A proline sits at the start of a short helix in the acyl-CoA thioesterase of Steroidobacter, with an arginine just before it and acidic residues just after. Together with neighbouring loops, this stretch is the site for a nanobody of 112 residues. All structures and binding effects here are inferred by computation, not observed in experiments. Numbering runs sequentially along each chain rather than following an antibody scheme.

Target sequence: MSDTAPTNPTSEGVVTYVGVVHGVDCDLMGHLNTARYAAMYDSATWSMLNKLGFRWRADAPLGWVDVRNVIEYEREVPVDSAVRIVTRVKRVGEKSMTLLHELQTGDPWQRNSTFEAVLVQFDNVRRCSTRIPDEHRAEISKYL

Starting nanobody: EVQLVESGGGLVQAGGSLRLSCVASGITISSKYLAWYRQPPGNERDWVATIYKGDTDYADSVKGRFTVSRDNAKNTLYLQMNSLEPEDTATYYCWDYWYSIWGQGTLVTVSS

Predicted structure:
Amino acid sequence: MSDTAPTNPTSEGVVTYVGVVHGVDCDLMGHLNTARYAAMYDSATWSMLNKLGFRWRADAPLGWVDVRNVIEYEREVPVDSAVRIVTRVKRVGEKSMTLLHELQTGDPWQRNSTFEAVLVQFDNVRRCSTRIPDEHRAEISKYL
Amino acid sequence: EVQLVESGGGLVQAGGSLRLSCVASGITISSKYLAWYRQPPGNERDWVATIYKGDTDYADSVKGRFTVSRDNAKNTLYLQMNSLEPEDTATYYCWDYWYSIWGQGTLVTVSS
Repeated sequence: MSDTAPTNPTSEGVVTYVGVVHGVDCDLMGHLNTARYAAMYDSATWSMLNKLGFRWRADAPLGWVDVRNVIEYEREVPVDSAVRIVTRVKRVGEKSMTLLHELQTGDPWQRNSTFEAVLVQFDNVRRCSTRIPDEHRAEISKYL
Repeated sequence: EVQLVESGGGLVQAGGSLRLSCVASGITISSKYLAWYRQPPGNERDWVATIYKGDTDYADSVKGRFTVSRDNAKNTLYLQMNSLEPEDTATYYCWDYWYSIWGQGTLVTVSS
């Protein structure tokens, strides 16, 4: 067996959502509606945070807050489409990170939508943004 | 499993001193992001002090009176509290960033 060198997840991103578009997810034209895009992207963001090692507890003093969210809608997603979202880190700063999500359909997978999310590490007790410790910033950076 | 256990609380007169300890198991605290918080009776939890590597930071209300430090050999975080005031009465908790865990707390009561 060859050495099990780690896969490089940052060059291809992380699959953070997999699903099928159902009729209840669609507008009157049979395409994925705007509210459902947002819900799928929210699920992807939580999945990515967990992948990055943020161990959430109900009473945790630190968390992540969205400060800027931009969804681009490039190709309609019809009912019954199989979809996935692939997420990578676009940048990481002292107190913040930017996630870039891509919603894809088809075989091969092709881009239908993107979501750029700027997240700030926030101390809910101090009510201020906080510095991301270096070891956690290093973990986040693996997905650039 | 990772565990934090605080100790050293008690009753002290205003102007007095106490040293709180937070013993960690299941993790090595060297260079880690650790903090002290406190919860006054009937109130929400307040931040007290943070230590990360060689850097420390303090809430304005305790700055100059409290000192956070760690002893890597004993895997223990300390909070030295001097010039205690009745407003410092609270249950004191240590907290670990990486696992986002709390200790069970230690009660400090400062009598006037």

At the outset, the binder's Tyr33, Tyr52 and Tyr97 gather around that proline, the target's Pro133, while its Tyr37, Trp95 and Trp102 rest against the target's Pro61. Each variant is compared with the parent sequence, meaning the best design so far.

## Position 100

Does glutamine in place of Ser100, in CDR3, make the binder stick better? Yes, it is predicted to improve binding. Serine makes a backbone hydrogen bond to the target's Arg57, whereas glutamine lies against the target's Ala60. Its longer reach may suit this loop. Gln100 enters the parent sequence.

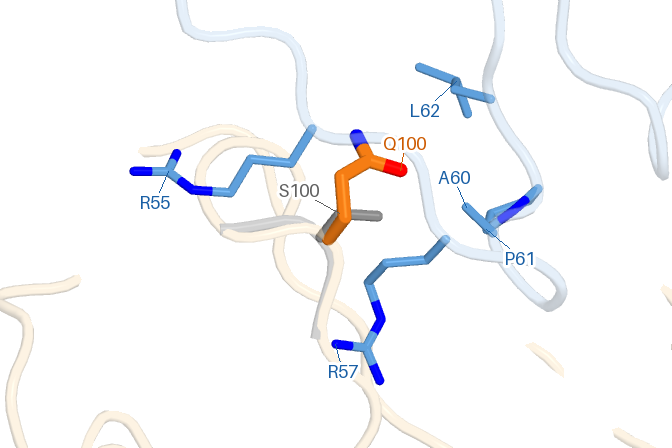
Glutamine replaces Ser100 near the target's Arg57 and Ala60, with the old side chain gray, the new one orange and target residues blue. Throughout, dashed lines are the polar contacts of just the one model drawn; the text follows the consensus of the predictions, so the two can differ.

## Position 33

With lysine in place of Tyr33, in CDR1, would the binder be stronger or weaker? Much weaker, by prediction. Tyrosine rests on the target's Pro133, but with lysine no reliable bound arrangement emerges. A flexible, charged chain may be a poor partner for the nonpolar proline ring.

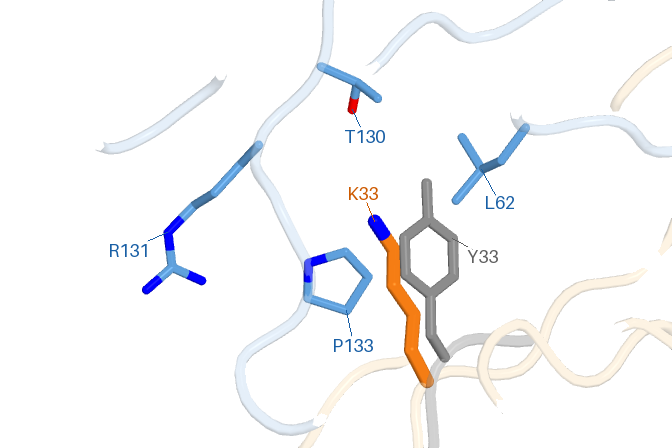
Lysine replaces Tyr33 near the target's Arg131 and Pro133.

## Positions 99 and 100

Would phenylalanine in place of Tyr99, with arginine in place of Gln100, be a step backward? Yes, modelled binding worsens. Tyr99 only grazes the target's Arg57, and phenylalanine finds no lasting contact. Arginine trades the target's Ala60 for packing on Phe54 and hydrogen bonds involving the backbone at Arg57 and Leu62. Those contacts do not explain the loss, though positive charge near the target's arginines might.

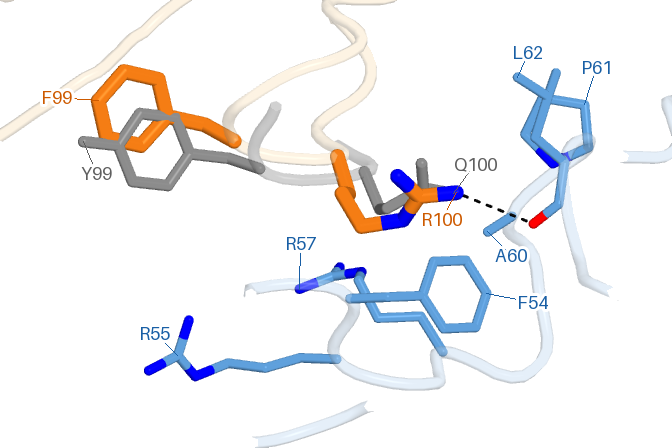
Phenylalanine replaces Tyr99 and arginine replaces Gln100 near the target's Phe54, Arg57 and Leu62.

## Positions 33 and 57

Does serine in place of Tyr33, with glutamate in place of Asp57 in CDR2, help the binder hold on? Yes, computed binding improves. Serine still touches the target's Pro133 and adds a backbone hydrogen bond to Glu135, while glutamate keeps the salt bridge to the target's Arg126. The binder's Trp98 gains contact with the target's Glu139, and its Lys53 swaps a salt bridge to Asp134 for a backbone hydrogen bond. A smaller residue 33 may let the helix settle closer, but neither change can take sole credit. Both are kept.

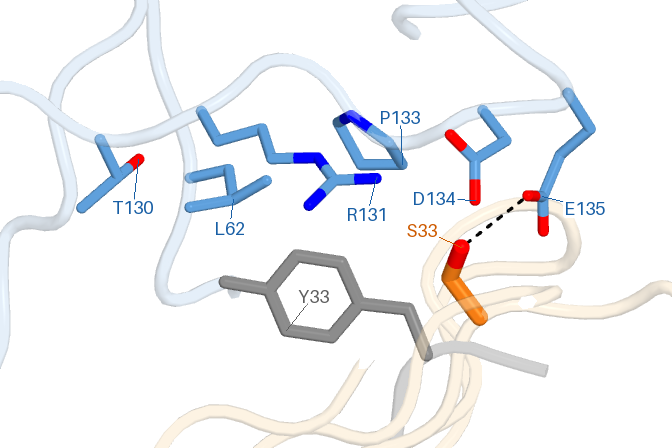
Serine replaces Tyr33 beside the target's Pro133, Asp134 and Glu135.

## Position 33

Would lysine in place of Ser33 give a stronger or weaker binder? A far weaker one is predicted. Serine's contacts with the target's Pro133 and Glu135 give way to no dependable placement at all. Nearby acidic residues apparently cannot make up for lysine's poor fit.

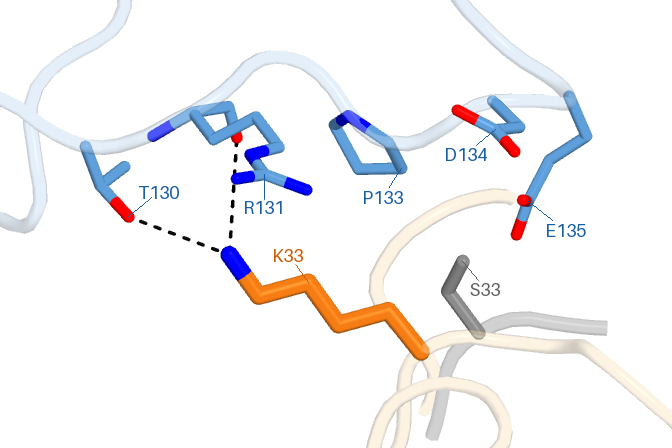
Lysine replaces Ser33 near the target's Pro133, Asp134 and Glu135.

## Position 53

Would histidine in place of Lys53, in CDR2, set the binder back? No, the prediction is closer to standing still. Both residues bond to the target's Asp134 through their backbone, which plausibly makes the side chain unimportant. The parent sequence keeps lysine.

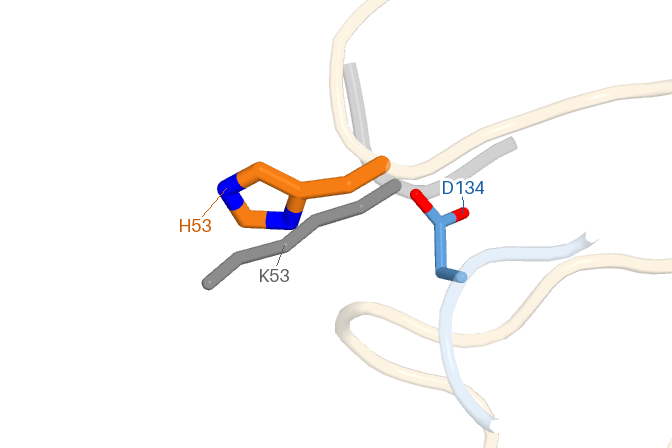
Histidine replaces Lys53 beside the target's Asp134.

## Position 52

Does glutamate in place of Tyr52, in CDR2, improve the grip? No, it makes predicted binding worse. Tyrosine lies against the target's Arg131 and Asp134. Glutamate forms a salt bridge with Arg131 and a hydrogen bond to the backbone of Asp134, but brings negative charge close to that aspartate. The binder's Tyr37 and Lys53 also lose hydrogen bonds, which may help offset the gains.

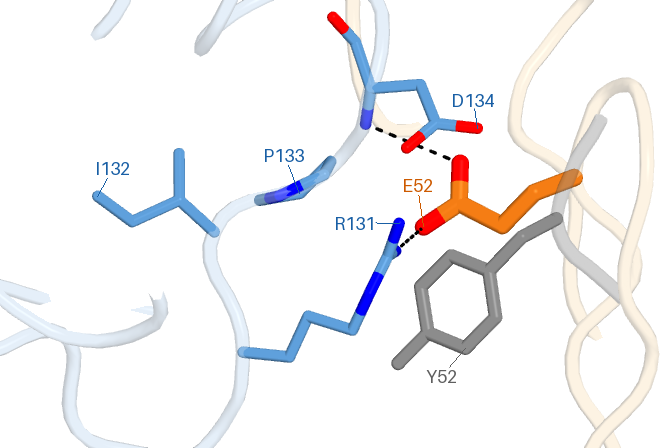
Glutamate replaces Tyr52 near the target's Arg131, Pro133 and Asp134.

## Position 33

Is the binder stronger or weaker with isoleucine in place of Ser33? Much weaker in the model. Isoleucine still touches the target's Pro133, but the backbone hydrogen bond to Glu135 disappears, as does the salt bridge from the binder's Asp55 to the target's Arg131. A branched, nonpolar side chain may disturb the fit along this polar stretch.

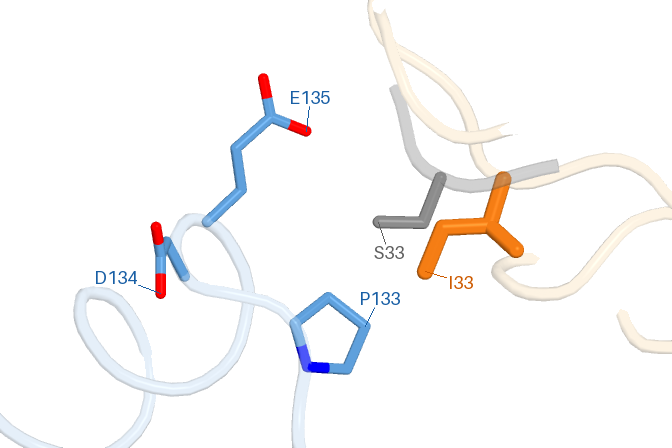
Isoleucine replaces Ser33 beside the target's Pro133, Asp134 and Glu135.

## Position 95

Would tyrosine in place of Trp95, in CDR3, be a step backward? No, it is a predicted step forward. Tryptophan covers the target's Ala60 and Pro61, whereas tyrosine touches only Pro61, and the binder's Lys32 gains a salt bridge to the target's Glu135. The smaller ring may allow better seating while preserving the aromatic contact with proline. Tyr95 joins the parent sequence, in which Ser33 now forms hydrogen bonds to the side chain and backbone of the target's Asp134.

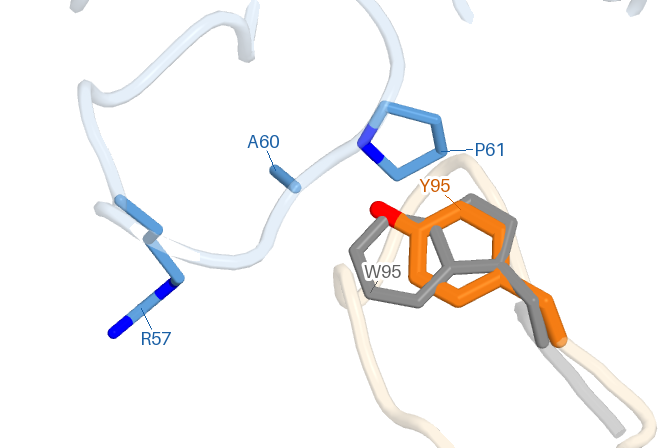
Tyrosine replaces Trp95 near the target's Ala60 and Pro61.

## Position 33

Does leucine in place of Ser33 make the binder stick better? No, expected binding falls sharply. Serine touches the target's Pro133 and bonds to Asp134, while the leucine variant has no trustworthy bound structure. Leucine's side chain cannot form hydrogen bonds, and its shape may fit badly here.

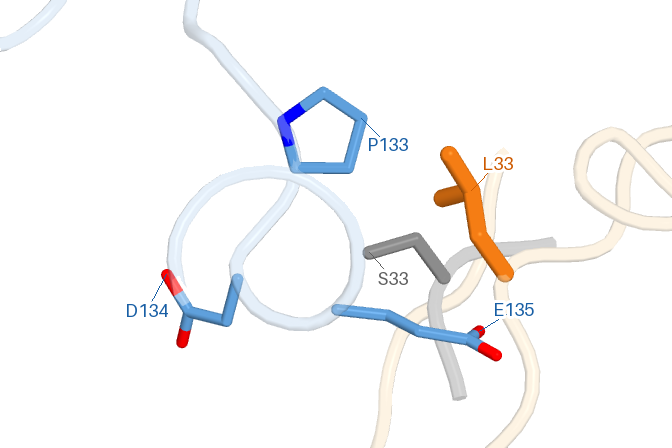
Leucine replaces Ser33 near the target's Pro133, Asp134 and Glu135.

## Position 99

Would phenylalanine in place of Tyr99, by itself, leave the binder stronger or weaker? Neither; predicted binding is comparable to before. A glancing contact with the target's Arg57 becomes one with Arg55, so the hydroxyl seems dispensable. This points to Arg100 as the likelier culprit in the earlier pair, although the parent sequence has since changed. Tyr99 stays.

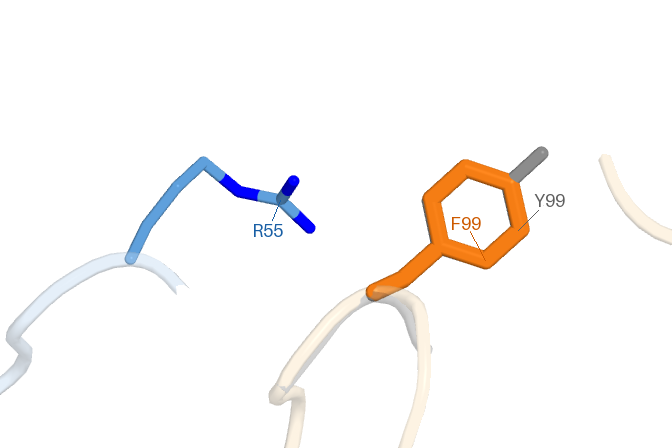
Phenylalanine replaces Tyr99 near the target's Arg55.

## Positions 33 and 98

Would asparagine in place of Ser33, with glutamate in place of Trp98 in CDR3, be a setback? Yes, modelled binding worsens greatly. Asparagine retains serine's contacts with the target's Pro133 and Asp134. Tryptophan, however, spans the target's Leu52, Gly53, Glu135, His136 and Glu139, whereas glutamate touches only Glu135, a like charge. Losing the broad ring is the likelier cause, though the changes are not separated.

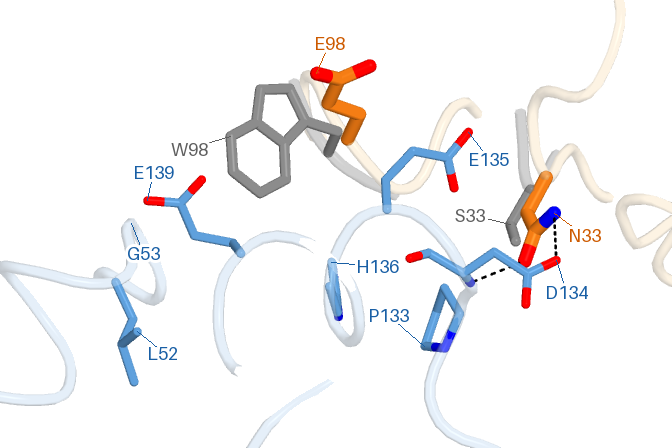
Asparagine replaces Ser33 and glutamate replaces Trp98 near the target's Leu52, Asp134, Glu135 and His136.

## Position 52

Now that Tyr95 is present, does glutamate in place of Tyr52 help? No, computed binding stays roughly where it was. Glutamate gives up tyrosine's contact with the target's Arg131, touches Pro133 and again bonds to the backbone of Asp134, close to its charge. The contacts do not explain why the earlier penalty vanishes. Tyr52 remains.

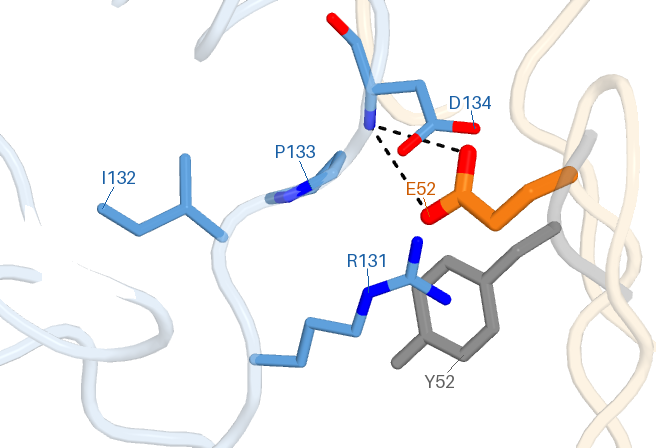
Glutamate replaces Tyr52 beside the target's Arg131, Pro133 and Asp134.

## Positions 33 and 55

With threonine in place of Ser33 and valine in place of Asp55, in CDR2, is the binder stronger or weaker? Neither; the prediction is much as before. Threonine, also small and bearing a hydroxyl, preserves the contacts with the target's Pro133 and Asp134. Valine replaces the salt bridge to the target's Arg131 with packing. Both may be tolerated, or their effects may cancel. Neither is kept.

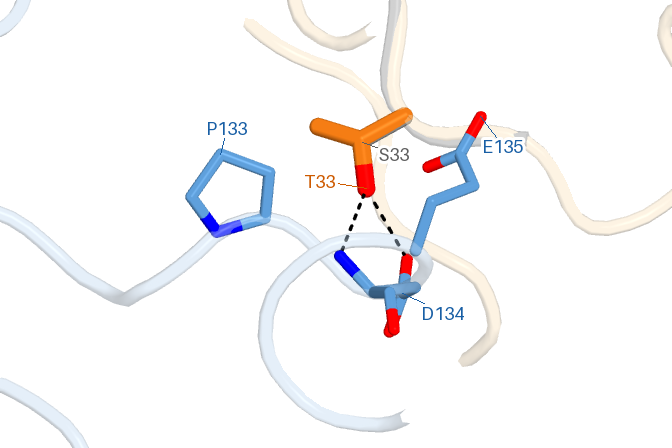
Threonine replaces Ser33 beside the target's Pro133, Asp134 and Glu135.

## Positions 52 and 95

Would arginine in place of Tyr52, with glutamine in place of Tyr95, be a step backward? Yes, a large one in predicted binding. Arginine loses contact with the target's Asp134 and sets its positive charge beside Arg131. Glutamine still touches the target's Pro61, but without a ring. The binder shifts, and its Lys32 loses the salt bridge to the target's Glu135. Either change could be responsible.

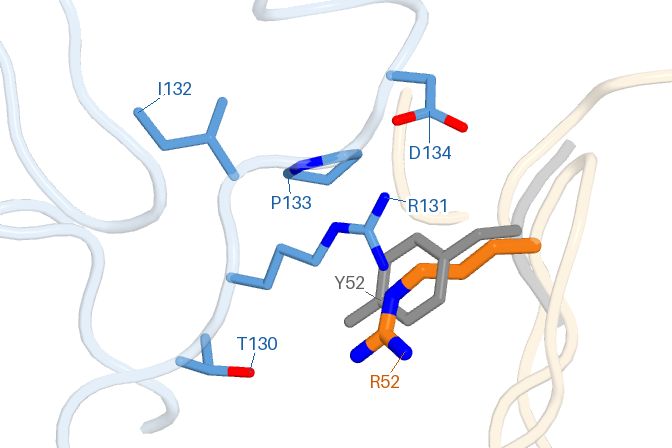
Arginine replaces Tyr52 near the target's Arg131 and Asp134.

## Positions 52 and 100

Does tryptophan in place of Tyr52, with glutamate in place of Gln100, tighten binding? No, it is predicted to weaken it. Tryptophan stays on the target's Arg131 but trades Asp134 for Pro133. Glutamate keeps glutamine's hydrogen bond to the backbone of the target's Arg55 and its contact with Arg57, yet forms no salt bridge. The contacts reveal no clear cause.

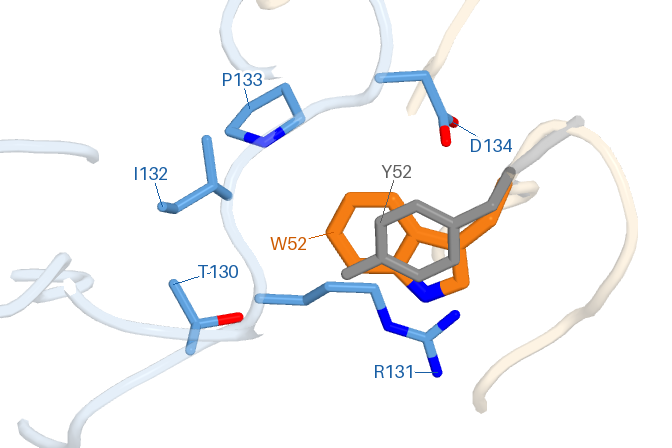
Tryptophan replaces Tyr52 near the target's Arg131, Pro133 and Asp134.

## Position 52

Would phenylalanine in place of Tyr52 make a stronger or weaker binder? Neither; expected binding is about the same. Both rings lie against the target's Arg131 and Asp134, suggesting that the hydroxyl adds little. The parent sequence is unchanged.

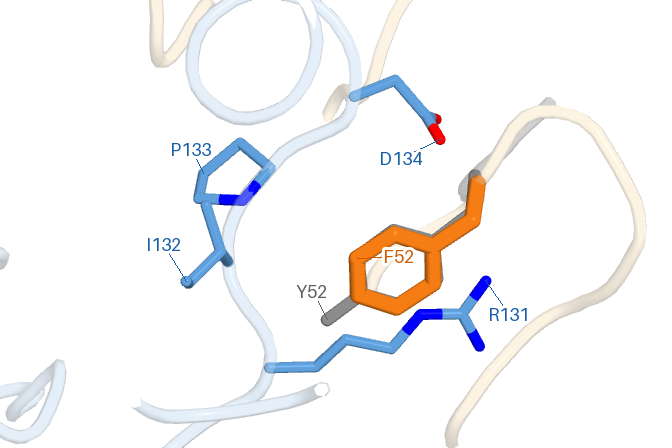
Phenylalanine replaces Tyr52 beside the target's Arg131 and Asp134.

## Positions 33 and 98

Would histidine in place of Ser33, with aspartate in place of Trp98, set the binder back? Yes, computed binding is far worse. Histidine leaves the target's Pro133 and Asp134 for Arg131. Aspartate forms hydrogen bonds at the target's Glu135 and His136 but loses tryptophan's reach to Leu52, Gly53 and Glu139. Both positions give up contacts, so the blame cannot be divided.

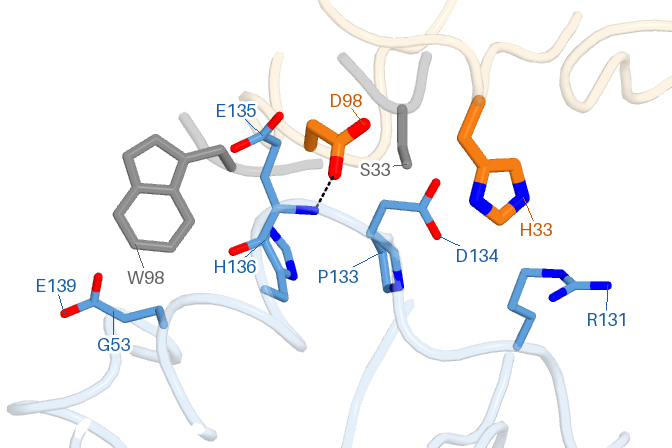
Histidine replaces Ser33 and aspartate replaces Trp98 near the target's Arg131, Pro133, Glu135 and His136.

## What the predictions favor

The best design carries Ser33, Glu57, Tyr95 and Gln100. It is predicted to bind far better than the starting nanobody, with a confidently modelled interface.

Final sequence: EVQLVESGGGLVQAGGSLRLSCVASGITISSKSLAWYRQPPGNERDWVATIYKGDTEYADSVKGRFTVSRDNAKNTLYLQMNSLEPEDTATYYCYDYWYQIWGQGTLVTVSS

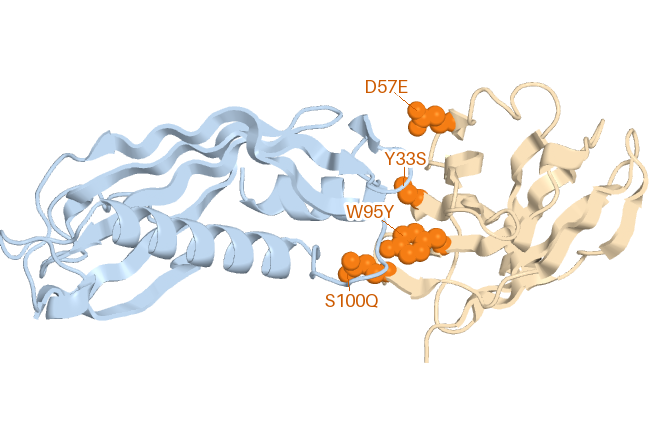
The final complex, with the target pale blue, the binder pale orange and side chains that differ from the start as orange spheres.

The predictions favor a small hydroxyl-bearing residue at binder position 33, against the target's Pro133 and Asp134. They favor tyrosine at 95 on the target's Pro61, glutamine at 100 along the loop holding Arg55 and Arg57, and tryptophan at 98 across the helix face around His136. Position 52 accepts tyrosine or phenylalanine, while 53 and 99 tolerate the replacements tried.

In the model, the binder's Lys32, Asp55 and Glu57 pair with the target's Glu135, Arg131 and Arg126 respectively. The binder's Tyr37, Trp47, Tyr97 and Trp102 supply further aromatic packing, though none is varied.

The clearest things to avoid are lysine, leucine and isoleucine at binder position 33. Acidic residues at 98 and arginine at 52 or 100 also look unfavorable, although that evidence comes only from paired changes.